Nanobody variants against a trafficking protein particle complex subunit

The starting design is a 118-residue nanobody that the model cannot place with confidence on its target, a eukaryotic trafficking protein particle complex subunit. All structures and effects on binding here are predictions from computer-built interfaces, and none is a measurement.

Target sequence: MEKINAELFTLTYGSTVRQLLIDNEENVDAVNVQLDKMGYNIGIRLVDEFLAKSSGARCRDFKEAAEMIAKHGLKMFLGVTASVSNWNADNTECSLIMDDNPMVDFVELPEQYSNLSYCNMLCGVFRGALEMVNMRVECWYVRDLLRGDDVFEMRLKLLEVTAESYNDED

Starting design: EVQLVESGGGLVQAGGSLRLSCAASGSDIIAHYKRWYRQAPGKQRELVASILDDGNARYVDSVKGRFTISRDNAENTLYLQMNSLKPEDTAVYYCWDYLPGYRPREYWGQGTQVTVSS

Computed backbone of the complex, before any changes:
Amino acid sequence: MEKINAELFTLTYGSTVRQLLIDNEENVDAVNVQLDKMGYNIGIRLVDEFLAKSSGARCRDFKEAAEMIAKHGLKMFLGVTASVSNWNADNTECSLIMDDNPMVDFVELPEQYSNLSYCNMLCGVFRGALEMVNMRVECWYVRDLLRGDDVFEMRLKLLEVTAESYNDED
Amino acid sequence: EVQLVESGGGLVQAGGSLRLSCAASGSDIIAHYKRWYRQAPGKQRELVASILDDGNARYVDSVKGRFTISRDNAENTLYLQMNSLKPEDTAVYYCWDYLPGYRPREYWGQGTQVTVSS
């Protein structure tokens, strides 16, 4: 079941990227931003499902959240795990490294799309999920198999830990 | 190339109001995150407020109830309405856009000076 769901997502994802390229007249930067936004909205919903299935476990700090994403979040979403490494001195920035990503198994990008971050939706998903646990982050790829790198490397950077409040005043 | 230009700063007496604007140009792409930061003399730059493209806004405690962040996506413009200004609000205010997938991913304005006299 989980492997079948990942395959269906992969096929739908490729069609989504193609349609976004068409809709944006091949403006790759716009597509990257839109993929991140779509992922963000998905991530907000995925946190609720994850908490329901994990007996309400909550991350206490950013290091624990990064490990949760690497070991459990990516497994739930793609059926793979990542290693967490390359921590900065303050433990506010790290890398998630994957050797394998089923989203790209049958993907080759033409040279005109070299700046396309094909899997940018994943960055959005984790940004959205972490927002729901009061961690505002940036997430981006620094290495990508589709650009000829040897792994996928996603950087995750904590910008702030927020109190659980929305703006009370406009 | 994306450029951010702030305006609306100036000198104002304590208790007064200012409205800052930040226009984004060089692209019609709408940043998901937009933020205001400020830097007082001799201090590090600090976050003031942030807003998502759907209008969801957050503030640091020191400005809650006094400042309102907003954005106009059609004009690709960010605003900060600052009411009940205090001398502690004196700083250079910077706008900030995050565009995932761009290089660079972060864009900063040049800053606009806000000075609140007592």
């Amino acid at each position: 079941m989980e492997k079948i769901n990942a395959e269906l997502f992969t096929l739908t994802y490729g069609s989504t990227v193609r349609q976004l390229l068409i809709d944006n007249e091949e403006n790759v930067d716009a597509v990257n931003v839109q993929l991140d936004k779509m992922g963000y909205n998905i991530g907000i919903r995925l946190v609720d499902e994850f908490l329901a299935k994990s007996s309400g476990a909550r991350c206490r700090d950013f290091k624990e959240a990064a490990e949760m994403i690497a070991k459990h979040g990516l497994k739930m979403f793609l059926g793979v795990t990542a290693s967490v490494s390359n921590w900065n001195a303050d433990n506010t920035e790290c890398s998630l490294i994957m050797d394998d990503n089923p989203m790209v198994d049958f993907v080759e990008l033409p040279e005109q799309y070299s700046n396309l971050s094909y899997c940018n939706m994943l960055c959005g998903v984790f940004r959205g999920a972490l927002e729901m646990v009061n961690m505002r982050v940036e997430c981006w790829y620094v290495r990508d198999l589709l650009r000829g790198d040897d792994v996928f490397e996603m950087r995750l950077k904590l910008l702030e830990v927020t109190a659980e409040s929305y703006n009370d005043e406009d | 190339e994306v450029q951010l230009v702030e305006s609306g700063g100036g000198l104002v007496q304590a208790g007064g109001s200012l409205r800052l604007s930040c226009a984004a140009s060089g692209s019609d792409i709408i940043a998901h995150y937009k933020r205001w930061y400020r830097q007082a003399p001799g201090k590090q730059r600090e976050l003031v407020a942030s807003i998502l493209d759907d209008g969801n806004a957050r503030y640091v405690d020191s400005v809650k109830g006094r400042f309102t962040i907003s954005r106009d996506n059609a004009e690709n413009t960010l605003y900060l309405q600052m009411n009940s200004l205090k001398p502690e609000d004196t700083a250079v205010y910077y706008c900030w856009d995050y565009l995932p997938g761009y290089r660079p991913r972060e864009y900063w304005g040049q800053g606009t000076q806000v000075t609140v006299s007592s």

Numbering runs sequentially along each chain, without an antibody numbering scheme. Residues belong to the binder unless marked as the target's. Each variant is made from and compared with the best design so far, called the reference.

Q: What does G101->H do in CDR3?

A: The variant is less likely to bind, by the model. Histidine adds bulk and limits glycine's backbone freedom, but neither design has a reliable pose, so contacts cannot explain the drop. The start remains the reference.

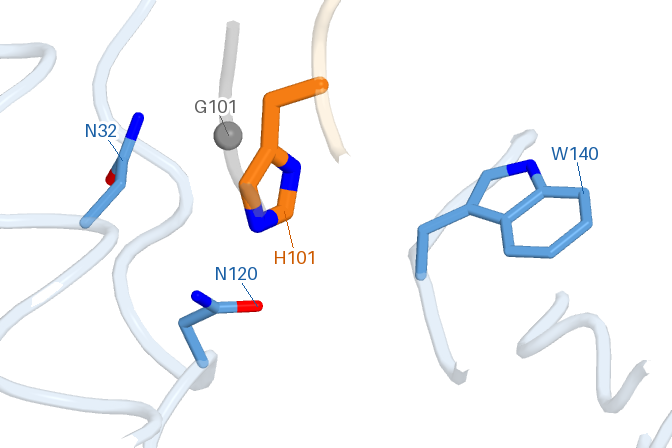
G101->H near target N32, N120 and W140, with the old side chain gray, the new one orange and target residues blue. Here and below, any dashes link polar atoms that lie close in one sampled model; the description keeps to bonds found in a majority of the models.

Q: How does H32->V/R58->I/Y102->P, one edit in each CDR, fare?

A: The model rates it less likely to bind. Three side chains that can form hydrogen bonds give way to nonpolar ones, though without a dependable pose no lost contact can be identified. The edits are dropped.

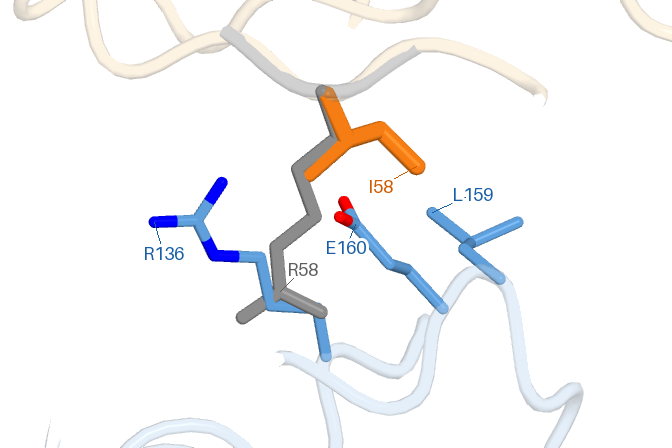
R58->I with target R136, L159 and E160, the old binder laid onto the new pose.

Q: What about I29->L/G101->E/Y102->A?

A: Binding is predicted to be less likely. CDR1 trades isoleucine for its isomer, while CDR3 gains a charge and loses a ring. The placement stays uncertain, leaving the cause unknown, and the reference stands.

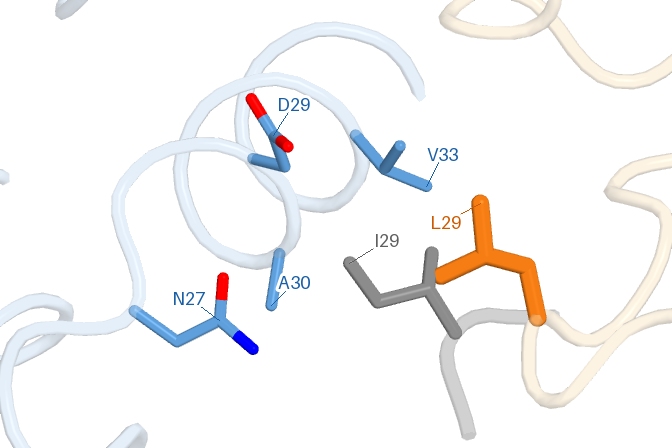
I29->L with target N27, D29, A30 and V33.

Q: What follows from Y33->E/G101->N/R105->I?

A: This variant is also less likely to bind, by the model, and is set aside. An added acid in CDR1 and a lost arginine in CDR3 make the binder more negative, but there is no trustworthy interface against which to judge that.

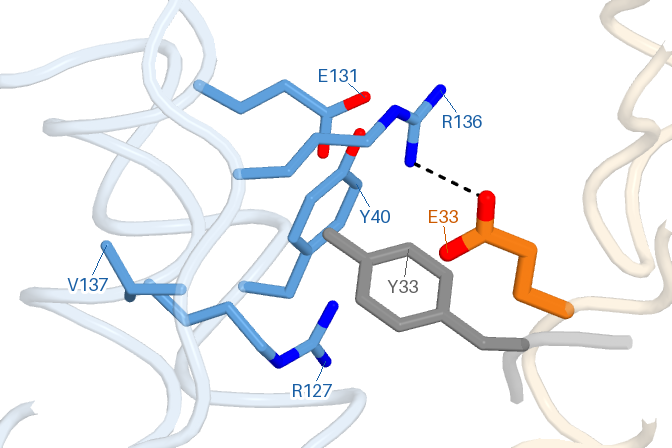
Y33->E with target Y40, R127, E131 and R136.

Q: How does Y33->F/Y59->L compare?

A: It is about as likely to bind as the reference, by the model. CDR1 loses a hydroxyl and CDR2 an aromatic ring, and the pose remains unresolved. Neither edit is kept.

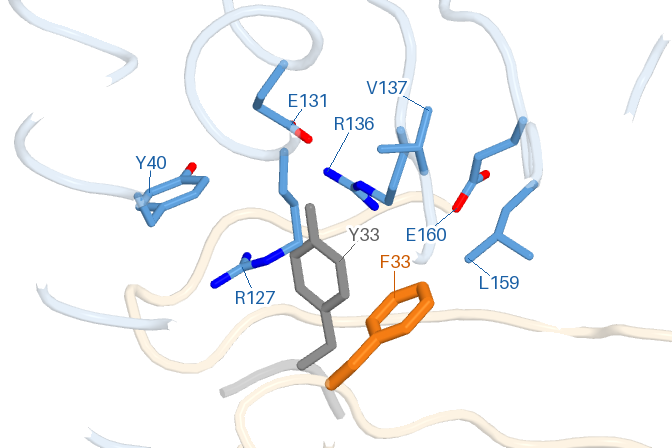
Y33->F with target Y40, R127, E131 and R136.

Q: What happens with Y98->D/L99->V/Y102->N, all in CDR3?

A: The model finds it far more likely to bind. A confident pose appears, with D98 forming a salt bridge to target R136 and V99 resting against target V33. N102 hydrogen-bonds to target N32 and the backbone of target D29, and lies against target D29 and V33.

Smaller side chains may let the loop settle between the target's helix and strands, although no edit can be credited individually. This variant becomes the reference.

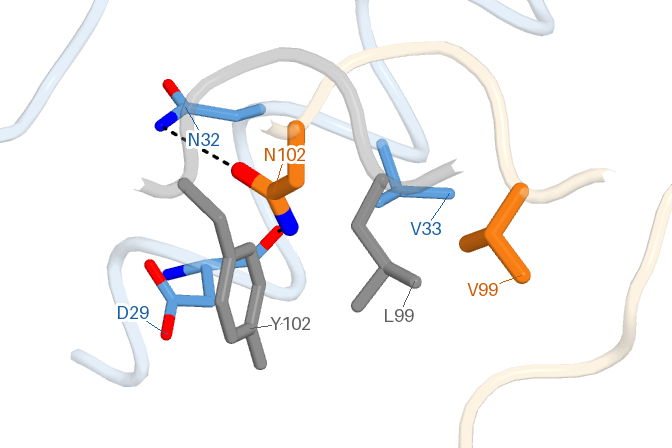
Y102->N and L99->V with target D29, N32 and V33.

Q: What is the effect of A57->L/E106->Q?

A: Binding becomes far less likely, by the model, and the pose is no longer reliable. In the reference, A57 in CDR2 only grazes target N167, while E106 in CDR3 forms a salt bridge with target R136. Glutamine lacks the charge for that pairing, which may explain the loss, though the bulkier leucine could contribute. Both edits are discarded.

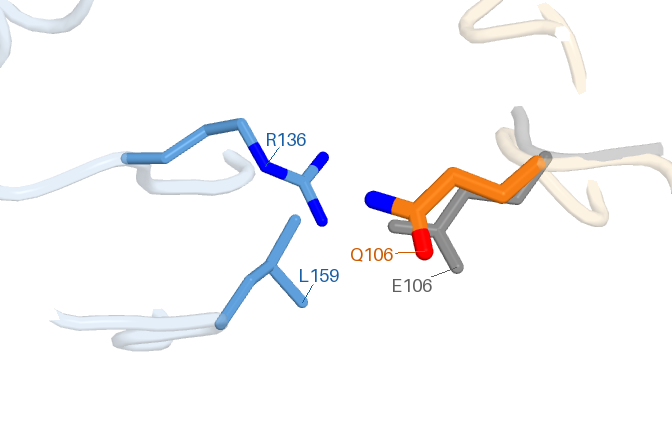
E106->Q with target R136 and L159, the variant laid onto the earlier pose.

Q: And I29->T/R103->N?

A: The model makes this variant far less likely to bind and cannot settle on a pose. I29 had made a nonpolar contact with target V33, and R103 had paired with target E138 while lying against target W140. Threonine offers less greasy surface, and asparagine has neither arginine's reach nor its charge, so either edit could be responsible. The reference is unchanged.

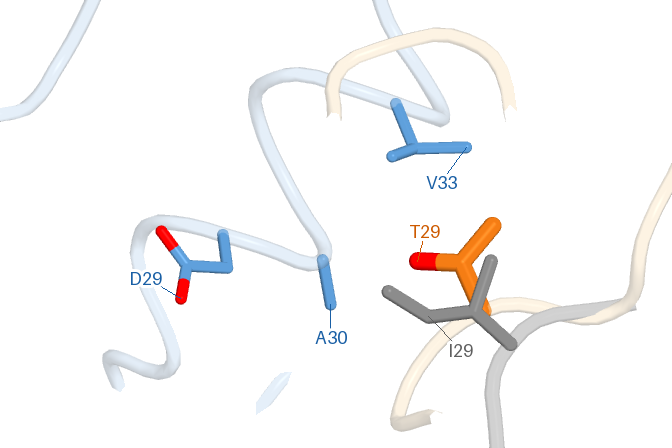
I29->T with target D29, A30 and V33, the variant laid onto the earlier pose.

Q: What comes of H32->Y/Y33->Q/D98->Y?

A: The result is far more likely to bind, by the model, and the pose shifts. In CDR1, H32 had rested against target Y40. Y32 now lies along target D36, K37 and Y40 and hydrogen-bonds to target D36 and R127. Y33 had hardly reached target E131, whereas Q33 hydrogen-bonds to target Y40 and R127. The restored Y98 gives up the salt bridge to target R136 and leans on target R127.

Elsewhere, R35 switches its salt bridge from target E160 to target E131, and P100 moves onto target V33 and D36. The richer hydrogen bonding in CDR1 plausibly helps, but the edits act together. All three enter the reference.

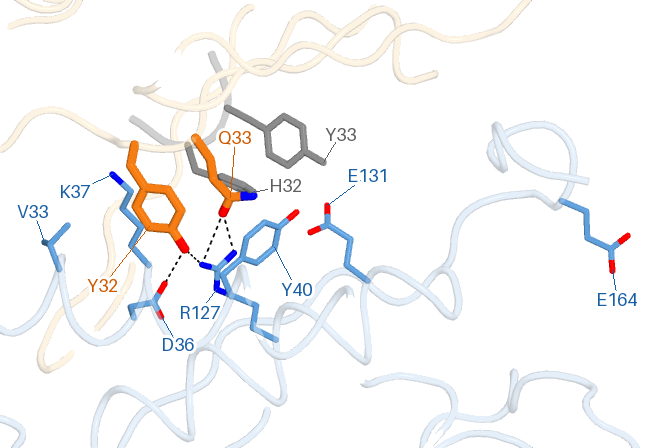
H32->Y and Y33->Q with target D36, K37, Y40, R127 and E131.

Q: How does I29->Y/D53->E/Y59->G turn out?

A: It is far less likely to bind, by the model, with no dependable pose. I29 had fitted against target D29 and A30, D53 in CDR2 had formed a salt bridge with target K37, and Y59 had only brushed target D168. Tyrosine may crowd the first site, the longer glutamate may misplace the charge, and glycine may loosen CDR2. None is carried forward.

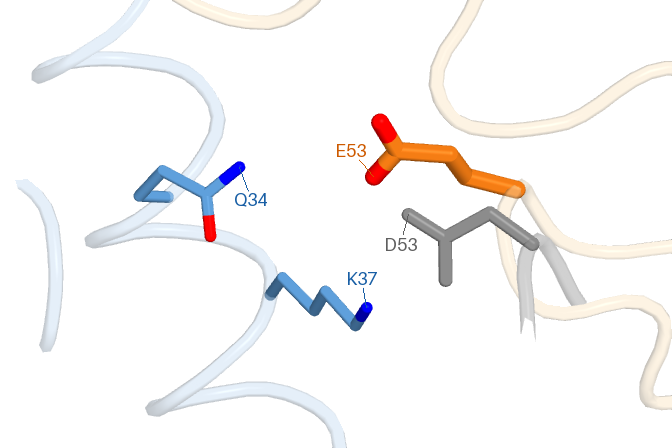
D53->E with target residues including K37.

Q: What does V99->L do alone?

A: The model rates it more likely to bind. Neither side chain touches the target steadily, so the effect is probably indirect, perhaps through the shape of CDR3. Q33 gains a hydrogen bond to target E131, and framework Y37 gains one to target R136, while R103 leaves target E138 and W140. The reference now carries L99.

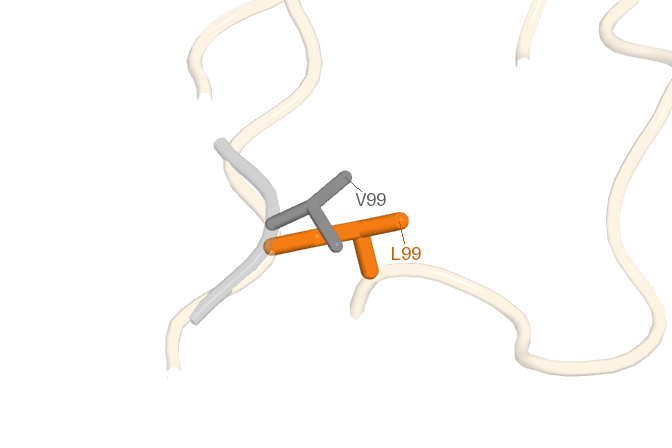
V99->L, with no target residue close enough to be drawn.

Q: What about R35->V/N102->R?

A: Binding is predicted to be more likely. R35, at the end of CDR1, had paired with target E131 but also sat near the positive target R136. V35 removes both interactions and just skims that arginine. N102 had hydrogen-bonded to the backbone of target N115. The longer R102 bonds to the backbone of target S114 and spreads over target N115, L116, S117 and R147, despite sharing R147's charge.

Y37 and S50 also gain hydrogen bonds to target E160 and Y166, respectively. Relieved repulsion at position 35 and wider coverage at 102 could each help, and both edits join the reference.

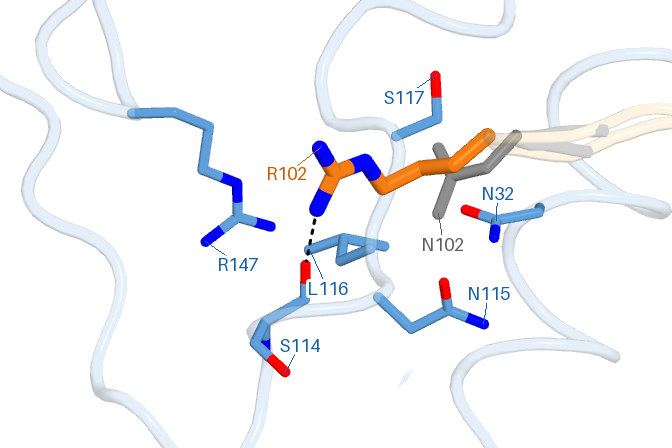
N102->R with target S114, N115, L116, S117 and R147.

Q: What is the outcome of Y32->V/Y59->M?

A: By the model, it is far less likely to bind. Valine only grazes target V33 and R127, losing tyrosine's hydrogen bonds and its broad contact with the target helix. M59 adds a backbone hydrogen bond with target N167, where Y59 had made only glancing contacts nearby. The loss at position 32 seems the likelier cause, and the reference stays.

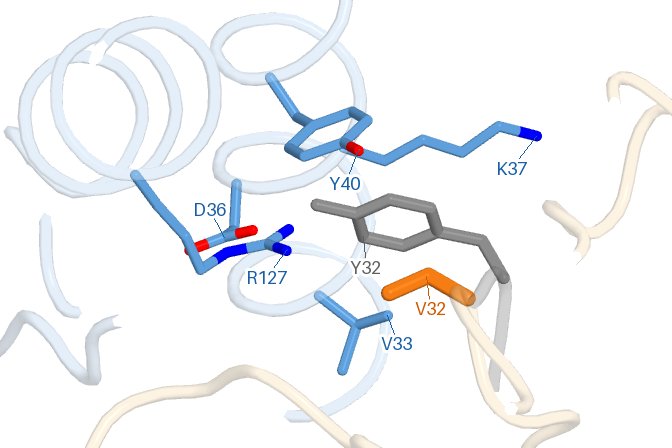
Y32->V with target V33, D36, K37, Y40 and R127.

Q: What does Y98->F do alone?

A: It leaves the design far less likely to bind, by the model. Both rings lie against target R127 and E138, so direct contacts do not explain the drop. Elsewhere, R58 loses its salt bridge with target E131, and D61 its packing against target S165. The hydroxyl may suit these charged surroundings or help hold the pose. Y98 is retained.

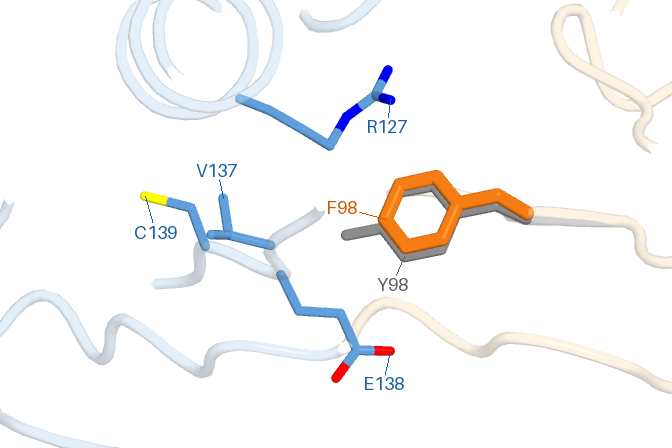
Y98->F with target R127, V137, E138 and C139.

Q: How does R58->L/W96->R/R102->L fare?

A: The model judges it less likely to bind, in a shifted pose. R58 had paired with target E131, rested on target Y166 and hydrogen-bonded to target N167, while L58 simply lies against target R136 and E160. R96 trades tryptophan's packing on target R136 for a salt bridge with target E138, close to the like-charged target K157. L102 leaves the target's S114 loop for target D29.

The new salt bridge apparently cannot offset these losses, which extend to Y32's hold on target D36. The edits are dropped.

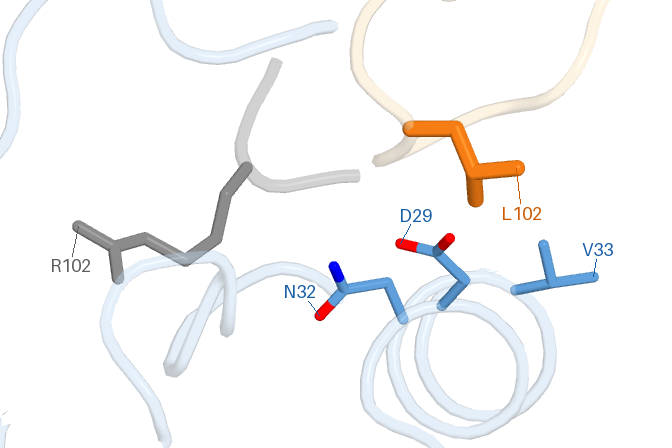
R102->L with target D29, N32 and V33, the old binder laid onto the new pose.

Q: What happens with I30->K in CDR1?

A: Binding is far less likely, by the model. Isoleucine had only brushed target V33, and lysine just reaches target K37, so local contacts explain little. The added positive charge may unsettle the fit, since Y37 loses target E160 and R58 loses its salt bridge with target E131. I30 stays.

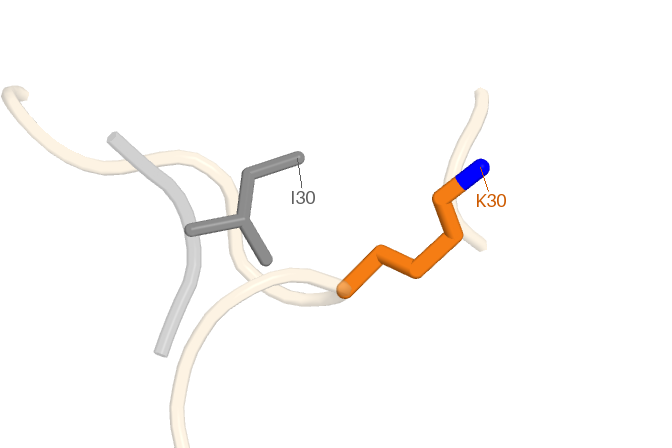
I30->K, the old binder laid onto the new pose, with no target residue close enough to be drawn.

Q: What follows from Y32->R/Y98->F/G101->T?

A: The variant is predicted to be far less likely to bind, and its pose shifts. R32 abandons tyrosine's contacts with the target helix and pairs with target E138, beside the like-charged target R127. F98 slides from target R127 toward target W140, and T101, like glycine, makes only light contact. Y98->F was already costly alone, so the share of the other edits is unclear. The reference holds.

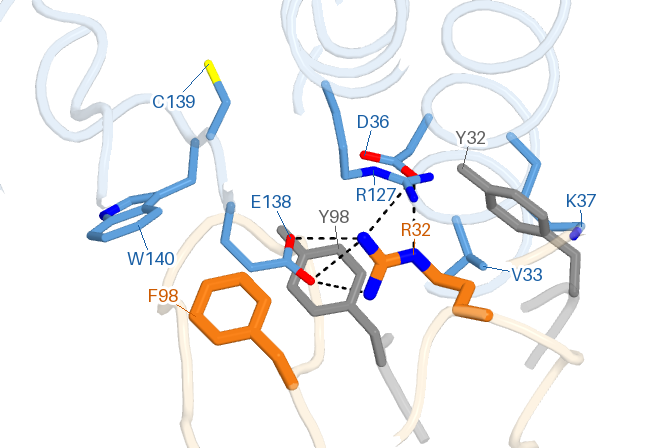
Y32->R and Y98->F with target D36, K37, R127, E138 and W140.

Q: And Y32->F/L99->I/P100->L?

A: The model finds it far less likely to bind. F32 still lies against target K37 and Y40 but cannot make tyrosine's hydrogen bonds to target D36 and R127. Position 99 has little target contact either way, and L100 keeps proline's contacts while adding target K37. The missing hydroxyl is a plausible cause, as is a reshaped CDR3, and the edits are not kept.

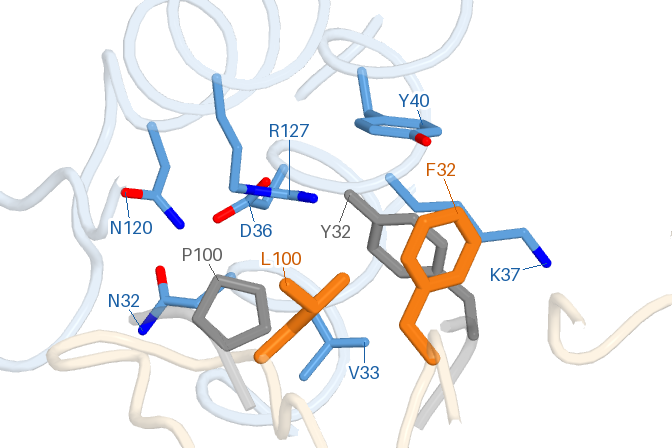
Y32->F and P100->L with target V33, D36, K37, Y40 and R127.

The best design overall is the start with H32->Y/Y33->Q/R35->V/Y102->R, positions 98 and 99 having returned to their original residues. By the model, it is far more likely to bind than the start and has a confident interface.

Final design: EVQLVESGGGLVQAGGSLRLSCAASGSDIIAYQKVWYRQAPGKQRELVASILDDGNARYVDSVKGRFTISRDNAENTLYLQMNSLKPEDTAVYYCWDYLPGRRPREYWGQGTQVTVSS

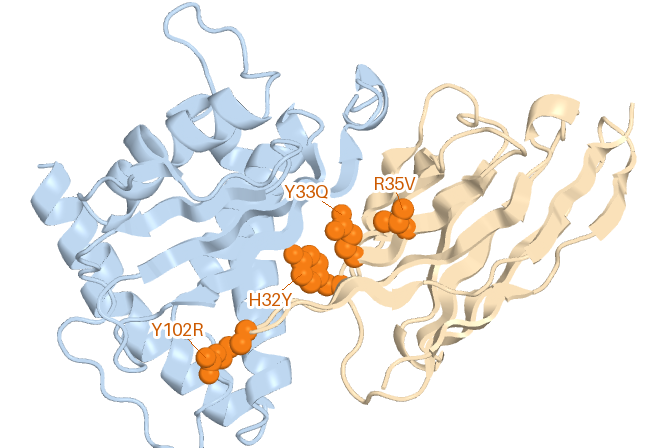
The final complex, with the target pale blue, the binder pale orange and side chains that differ from the start as orange spheres.

Along the target helix from D29 to Y40, the predictions favor compact nonpolar side chains at I29 and P100, an acid at D53 facing target K37, and a tyrosine at 32 whose ring packs while its hydroxyl bonds to target D36 and R127. Around target E131 they favor polar Q33 and positive R58. Near target R136 they favor uncharged residues, with Y37 hydrogen-bonding, L47 and W96 packing, and V35 in place of arginine. In CDR3 they favor tyrosine at 98 against target R127 and E138, leucine over valine at 99, and a long R102 reaching the target's S114 loop.

The clearest things to avoid, each tested alone, are phenylalanine at 98 and lysine at 30. Replacing Y32 or I29 also lowered the predicted chance of binding every time, though always alongside other edits.